User: The target is a bacterial acylphosphatase, a small enzyme that hydrolyses acyl phosphates, and the binder is a nanobody of 119 residues. What site does it cover?

Target sequence: MFARKSRDEVEGGGAAASDAAGGDTRRIHVRFVGQVQGVGFRWTSQRVAFDLGLTGWVRNEPDGSVSMELQGPSEAVATFFTRLLESYRRFPISYTIDSKEDIPPMPGETEFSVRF

Starting nanobody sequence: QVQLQESGGGLVQAGGSLRLSCAASGSTFSFDVYGWYRQAPGKEREFVAAIFRGGSTIYRDSVKGRFTISRDNAKNTVYLQMNSLKPEDTAVYYCLAGNFTYFGSSEYWGQGTQVTVSS

Backbone model:
């Protein structure tokens, strides 16, 4: 259900370029630092991930940070961060993303779990 | 139906102290977070402090070191101890209670209590 406009097709390539050909699943590893423990961050993350159909996990780390792996369609992965911030609009916690990197997708993952 | 009721406001001289309380009634569960906002005449309502179920706190920079938020989960009550009060702290103070994500639309506000700091 999408219309795709490809500049390369217009220029005479003619191969069907397909951004949606099953390559849209993205998995990332993210580390959050700041006021992220004791503020319901793991449970909020789980709820937002559930609402967006994302899979993965989230865990508090001994150094006070939160680690997360997040997997799903690229748009939903991007939306997750906006939804997470919006969840705290009334109670403005302060955090930064210390690292964020793409990692290989994990086939067959069906849930977003809170790890301890 | 959940209701929040603030108390403890009043008139105080600069440098004085007040302790605000906010009791939640009509709830069979405790909230993930309590907070305080304030609104001075002609200004927008602004964040003051919050306390989460686990005890983590957030403060507006201008009140850090002077205000202390605390909560009593057994009584569904949140407190704001306000020390070293300044005329700029004059406002109506509102209690807020809620859950982190799913109940943004179900957040609860109190009616407000007036705090007036005279110089």
């Amino acid at each position: 259900m999408f219309a795709r406009k490809s500049r390369d097709e217009v220029e005479g390539g003619g191969a069907a370029a397909s951004d949606a050909a099953g390559g849209d699943t993205r998995r990332i590893h993210v580390r959050f630092v700041g006021q992220v423990q004791g503020v319901g961050f793991r449970w909020t993350s789980q709820r937002v991930a559930f609402d967006l159909g994302l899979t993965g996990w989230v865990r508090n780390e001994p150094d006070g940070s939160v680690s997360m792996e997040l997997q799903g369609p690229s748009e939903a992965v991007a939306t997750f961060f906006t939804r997470l911030l919006e969840s705290y609009r009334r109670f403005p916690i302060s955090y930064t993303i210390d690292s964020k990197e793409d990692i290989p997708p994990m086939p067959g993952e069906t849930e977003f779990s809170v790890r301890f | 139906q959940v209701q929040l009721q603030e108390s403890g406001g009043g008139l105080v001289q600069a440098g004085g102290s007040l302790r605000l309380s906010c009791a939640a009634s009509g709830s069979t569960f405790s909230f993930d977070v309590y907070g305080w906002y304030r609104q001075a005449p002609g200004k927008e309502r602004e964040f003051v402090a919050a306390i989460f179920r686990g005890g983590s706190t957030i403060y507006r920079d201008s009140v850090k070191g002077r205000f202390t938020i605390s909560r009593d989960n057994a009584k569904n009550t949140v407190y704001l101890q306000m020390n070293s009060l300044k005329p700029e702290d004059t406002a109506v103070y509102y209690c807020l209670a809620g859950n982190f994500t799913y109940f943004g639309s179900s957040e609860y506000w109190g009616q407000g209590t007036q705090v007036t700091v005279s110089s």

Model: The site spans loops and neighbouring helices. Target Phe91 is central, surrounded by binder Val33, Ala50, Phe52 and Leu96. Beside it, target Arg90 meets binder Tyr37, Glu107 and Trp109. The binder's CDR2 loop lies along the target loop containing Gly38 and Val39, while CDR3 reaches target Arg47 on a helix.

All structures here, and all verdicts on whether a swap helps, harms or leaves binding alone, are computed rather than measured. Numbering runs sequentially along each chain and follows no antibody scheme.

User: What does L96M do to the starting design?

Model: Predicted binding is much weaker. Binder Leu96, in CDR3, rests against target Phe91, and with methionine the model finds no reliable placement for the nanobody. Both side chains are hydrophobic, so leucine's compact, branched shape probably matters. The start remains the running best.

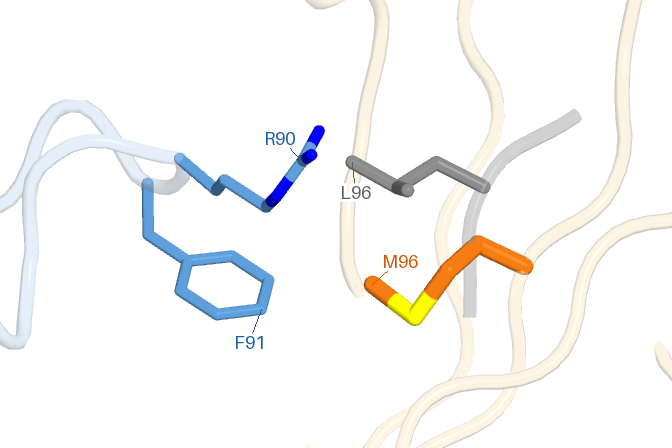
L96M is shown near target Arg90 and Phe91, with the old side chain gray, the new one orange and target residues blue. Throughout, dashed lines are the polar contacts of just the one model drawn; some don't hold up in repeat predictions, and the text doesn't count them.

User: What about I58H together with F100W?

Model: This design is far less likely to bind, by the model. Binder Ile58 in CDR2 touches target Ile93, and binder Phe100 in CDR3 lies against target Val39, Gly40 and Tyr88. After the swaps, the docking is uncertain. Histidine's polarity or tryptophan's bulk could be responsible, but their effects can't be separated, and neither is kept.

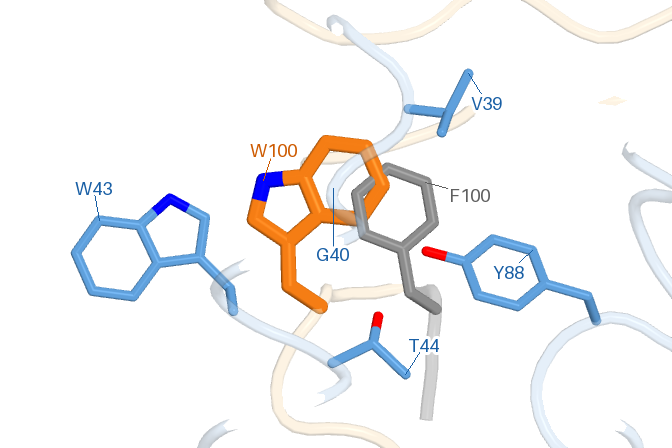
F100W is shown with target Val39, Gly40, Trp43, Thr44 and Tyr88.

User: How does S106F fare?

Model: Predicted binding is about the same. Neither serine nor phenylalanine at this CDR3 position keeps a contact with the target. The nanobody shifts, so that its Phe100 leaves target Val39 and Gly40 and its Tyr102 leaves target Arg47, at no evident net cost. The start stays the running best.

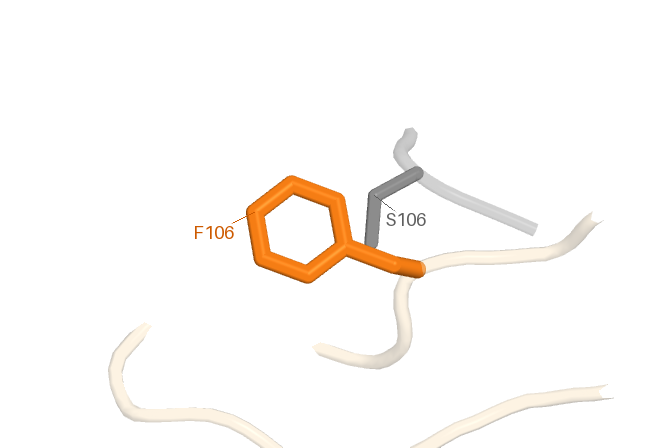
S106F is shown, with no target residue close enough to draw.

User: And V33I with L96A?

Model: The pair is predicted to diminish binding greatly. Binder Val33, in CDR1, and Leu96 both touch target Phe91, and the altered nanobody has no dependable bound position. Enlarging one neighbour while shrinking the other may distort the pocket around that ring. Both swaps are dropped.

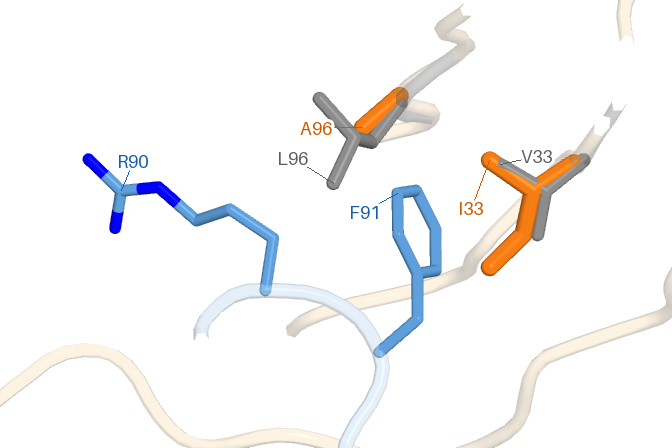
V33I and L96A are laid onto the earlier design's pose, beside target Arg90 and Phe91.

User: What happens with V33F alone?

Model: Predicted binding is weaker, so valine stays. Its contact with target Phe91 gives way to a complex the model can't settle on. A second aromatic ring may need more room than this side of the pocket offers.

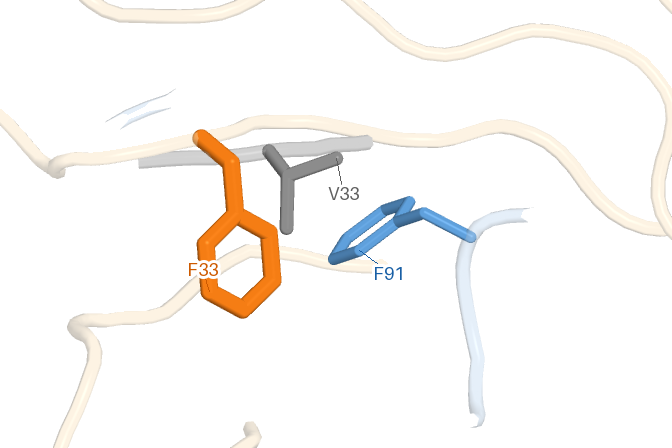
V33F is shown next to target Phe91.

User: What does S56T do?

Model: It is predicted to boost binding. Binder Ser56, in CDR2, hydrogen bonds to the backbone of target Gln37 and Gly38, whereas threonine leans against target Val39. Its extra methyl group plausibly suits that nonpolar neighbour, and the gain comes even though binder Tyr102 loses touch with target Arg47. This design becomes the running best.

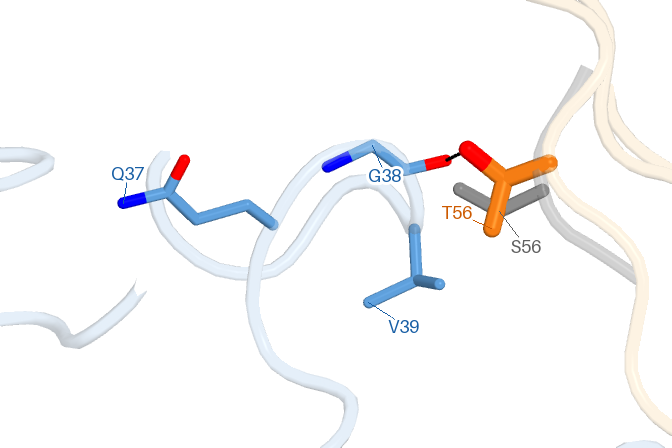
S56T is shown with target Gln37, Gly38 and Val39.

User: With Thr56 in the binder, what about L96F?

Model: By the model, binding becomes far less likely. Leucine fits against target Phe91, but phenylalanine leaves no trustworthy arrangement to inspect. Aromatic rings can stack well when they have space, and this position may not supply it. Leucine is retained.

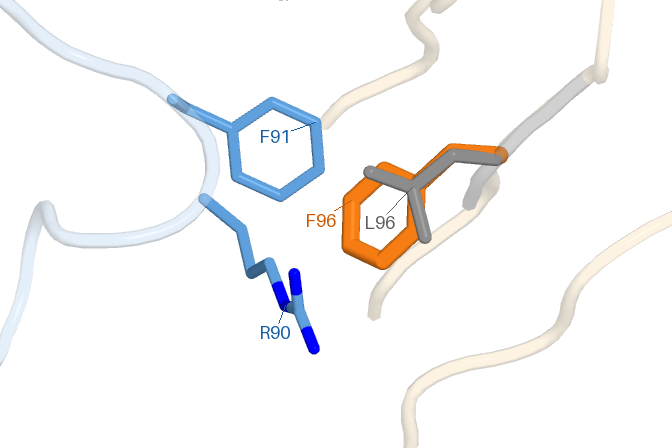
L96F is laid onto the earlier design's pose, near target Arg90 and Phe91.

User: How about T56S combined with L96A?

Model: Predicted binding is much weaker than for the running best. The swaps trim the side chains that touch target Val39 and Phe91, respectively, and the nanobody's placement becomes uncertain. Lost nonpolar packing is a reasonable explanation, though this design doesn't show each swap's share. Neither carries forward.

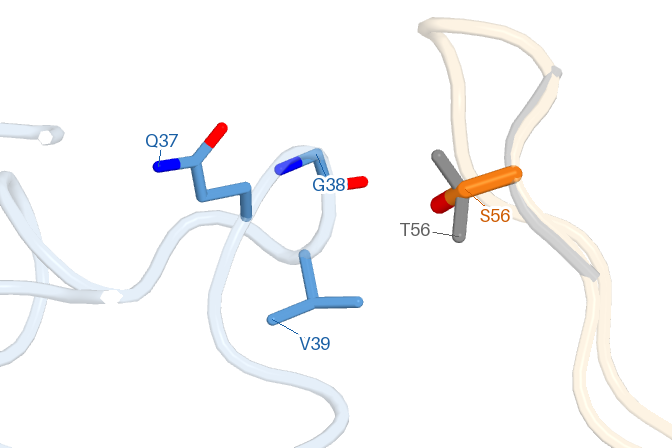
T56S is laid onto the earlier design's pose, beside target Gln37, Gly38 and Val39.

User: What is the effect of F103D?

Model: Predicted binding is essentially unchanged. This CDR3 residue makes no lasting contact with the target as phenylalanine or as aspartate. Target arginines are nearby, but the new negative charge forms no steady salt bridge with them. The running best keeps Phe103.

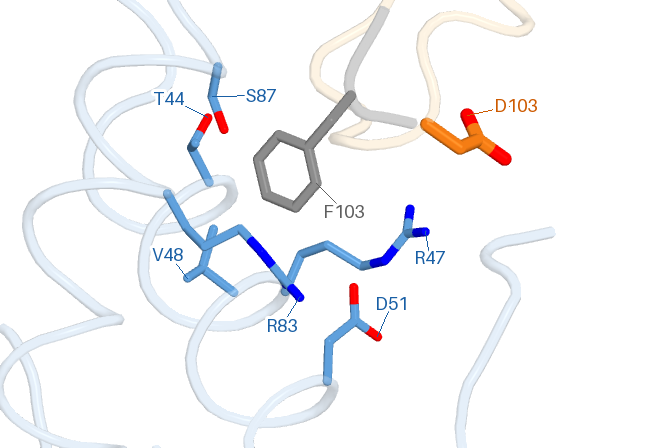
F103D is shown with target Thr44, Arg47, Val48, Asp51, Arg83 and Ser87.

User: And L96A by itself?

Model: That swap is predicted to diminish binding. The nanobody docks differently, with its Ala96 against target Trp43, whereas Leu96 meets target Phe91. Alanine is probably too short to support the original arrangement. Since methionine and phenylalanine also fare worse, the position seems to need leucine's particular size and shape, and leucine stays.

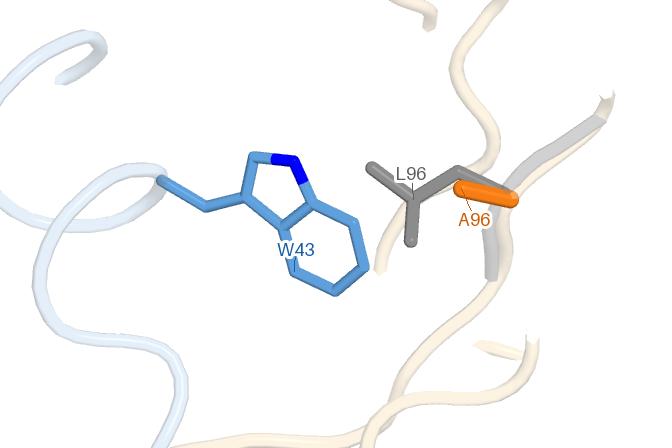
L96A is shown near target Trp43, with the old binder laid onto the new pose.

User: What comes of T101G?

Model: Predicted binding is stronger. Binder Thr101, in CDR3, only grazes target Arg47, while glycine hydrogen bonds to it through the binder's backbone. Glycine can adopt backbone angles that other residues resist, which may let the loop turn toward the arginine. Binder Ile58 loses its contact with target Ile93, yet this design, carrying S56T and T101G, becomes the running best.

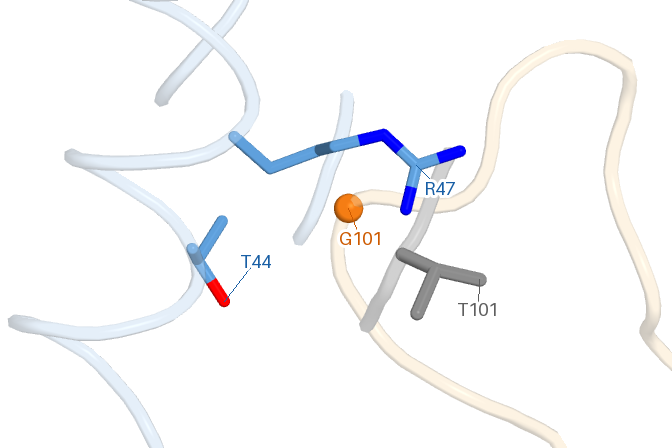
T101G is shown near target Thr44 and Arg47, with the old binder laid onto the new pose.

User: How does G35A compare with that?

Model: It is predicted to diminish binding sharply. Binder Gly35, in CDR1, just brushes target Phe91, and with alanine no convincing complex emerges. The absence of a side chain may be what leaves room for the target's ring, so even a methyl group could crowd it. Glycine is kept.

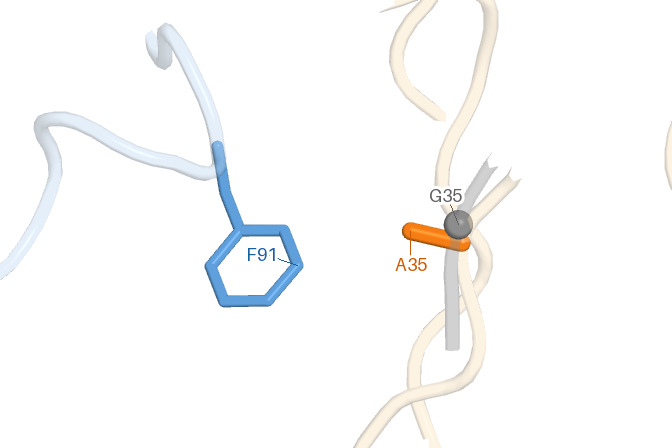
G35A is shown beside target Phe91.

User: What about I58T plus L96F?

Model: This design is much less likely to bind, by the model, and is set aside. In the running best, binder Ile58 touches target Pro92 and binder Leu96 touches target Phe91. The variant can't be placed reliably. L96F alone is already very damaging in an earlier design, so the pair says little about threonine.

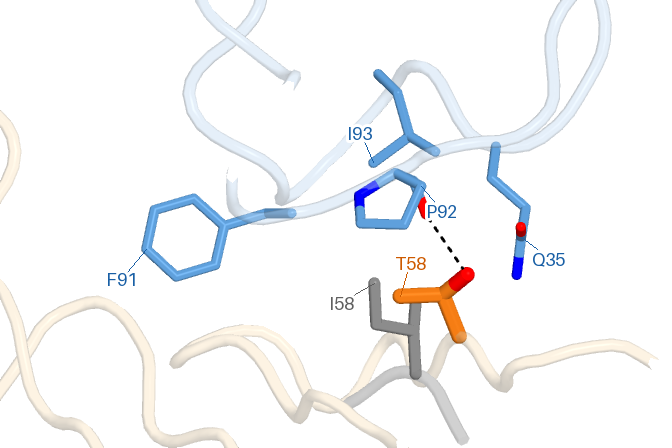
I58T is shown with target Gln35, Phe91, Pro92 and Ile93.

User: What does F52V do?

Model: Predicted binding is far weaker. Binder Phe52, in CDR2, covers target Val39, and with valine the bound arrangement is unresolved. Valine is hydrophobic too, but probably lacks the reach and broad face needed on this nonpolar patch. Phenylalanine stays.

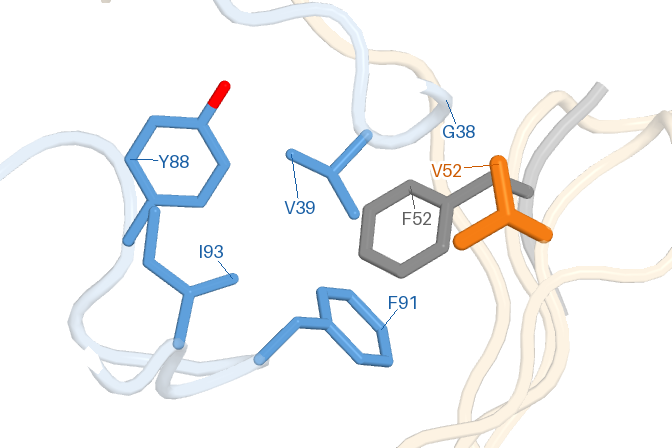
F52V is shown with target Gly38, Val39, Tyr88, Phe91 and Ile93.

User: And V33I paired with Y102G?

Model: The model makes this design less likely to bind. Binder Ile33 still touches target Phe91, as valine does, but in CDR3 glycine gives up the contact that binder Tyr102 again makes with target Arg47 in the running best. Either the missing ring or crowding from isoleucine could explain the decline. Neither swap is adopted.

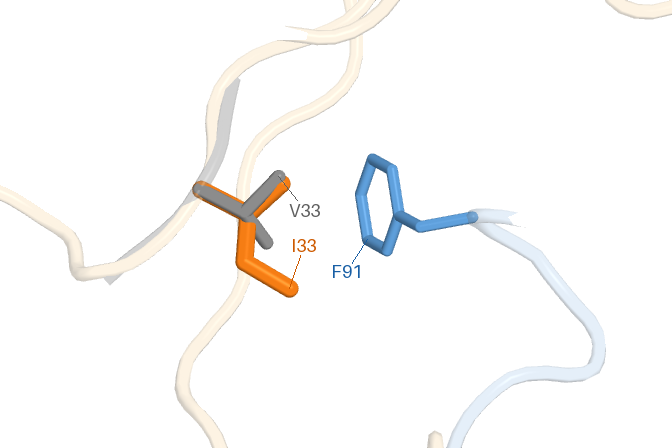
V33I is shown next to target Phe91.

User: How do V33A and S106F fare together?

Model: They are predicted to boost binding, and both join the running best. Binder Ala33 keeps the contact with target Phe91, while binder position 106 still has no steady partner. Elsewhere, binder Asp32 gains a salt bridge to target Arg47, the backbone of binder Phe100 hydrogen bonds to that arginine, and binder Phe52 reaches target Tyr88.

A smaller residue at position 33 may let the surfaces settle closer. The earlier neutral result for S106F fits that reading, but V33A never appears alone, so the credit belongs to the pair.

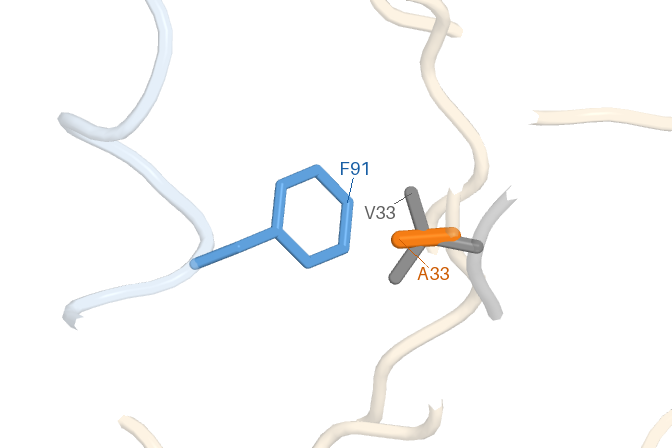
V33A is shown beside target Phe91.

User: What about R53I?

Model: Predicted binding holds level. Neither arginine nor isoleucine at this CDR2 position engages the target consistently, which may be why removing the charge matters little. Binder Tyr102 gains a hydrogen bond to target Arg47 without a clear overall benefit, and the running best keeps Arg53.

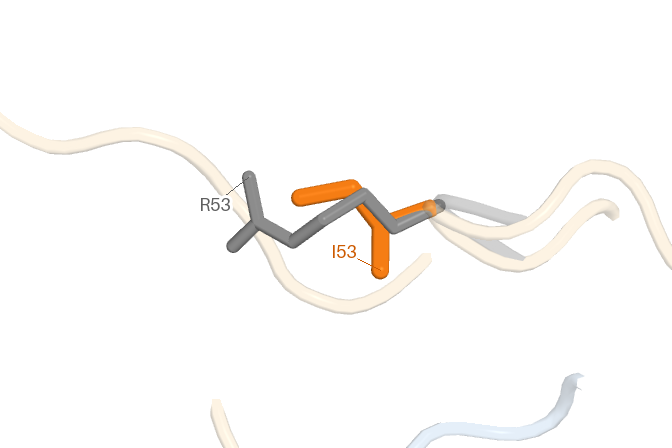
R53I is shown, with no target residue near enough to draw.

User: What happens with G54N?

Model: The design is about as likely to bind, by the model. Binder Gly54, in CDR2, has no stable target contact, whereas asparagine rests against target Gly38. That added touch apparently contributes little, and glycine remains.

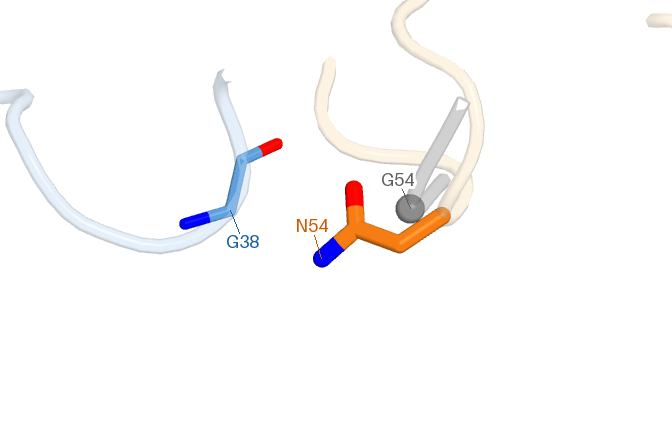
G54N is shown next to target Gly38.

User: And T56Y?

Model: There is no clear change in predicted binding. In the running best, binder Thr56 touches target Gly38 and Val39 and hydrogen bonds to the Gly38 backbone. Tyrosine keeps that packing and extends it to target Gln35, hydrogen bonding there instead. This looks like an even trade, so threonine stays.

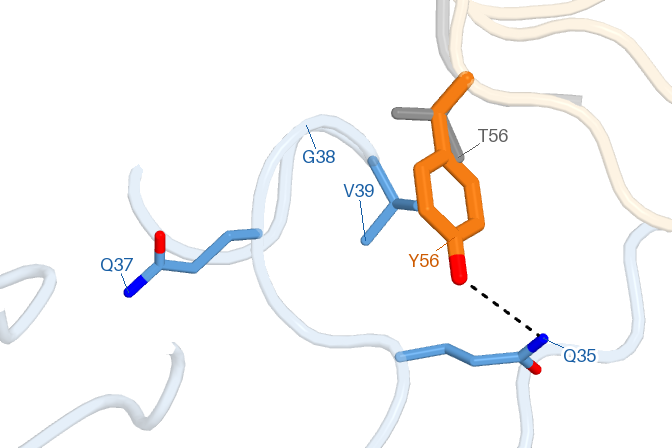
T56Y is shown with target Gln35, Gln37, Gly38 and Val39.

User: Which design is best overall?

Model: It is the one carrying V33A, S56T, T101G and S106F. Its predicted binding is much stronger than the start's, and its interface is modelled with confidence.

Final sequence: QVQLQESGGGLVQAGGSLRLSCAASGSTFSFDAYGWYRQAPGKEREFVAAIFRGGTTIYRDSVKGRFTISRDNAKNTVYLQMNSLKPEDTAVYYCLAGNFGYFGSFEYWGQGTQVTVSS

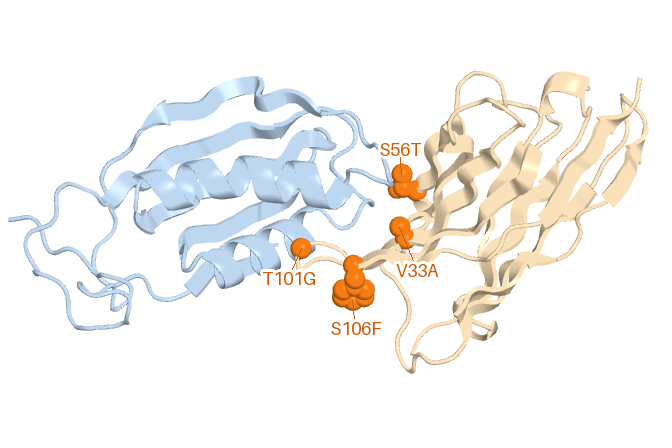
The whole final complex is shown with the target pale blue, the binder pale orange and the side chains that differ from the start as orange spheres.

User: What does this target want from a binder?

Model: The predictions favor a closely fitted hydrophobic pocket around target Phe91. On the binder, that means leucine at 96, glycine at 35, a small side chain such as alanine at 33, and phenylalanine at 52, which also spans target Val39, Tyr88 and Ile93. Binder Phe100 adds another ring to this patch.

Alongside, target Arg90 is held by a salt bridge from binder Glu107 and by framework Tyr37 and Trp109, while binder Phe47 and Ile58 cover target Pro92. These roles, like that of Phe100, rest on modelled contacts, since none of these residues is swapped alone.

At the edges, the predictions favor a residue at binder position 56 that can pack against target Val39, with threonine and tyrosine doing about equally well. Around target Arg47, they favor glycine at binder position 101, and the best design also offers an accessible CDR3 backbone, the acidic Asp32 and the aromatic Tyr102. Binder positions 53, 54, 103 and 106 tolerate the swaps tried.

What the predictions argue against is disturbing the pocket: replacing binder Leu96 with methionine, phenylalanine or alanine, adding a side chain at 35, putting a large ring at 33, or cutting Phe52 down to valine.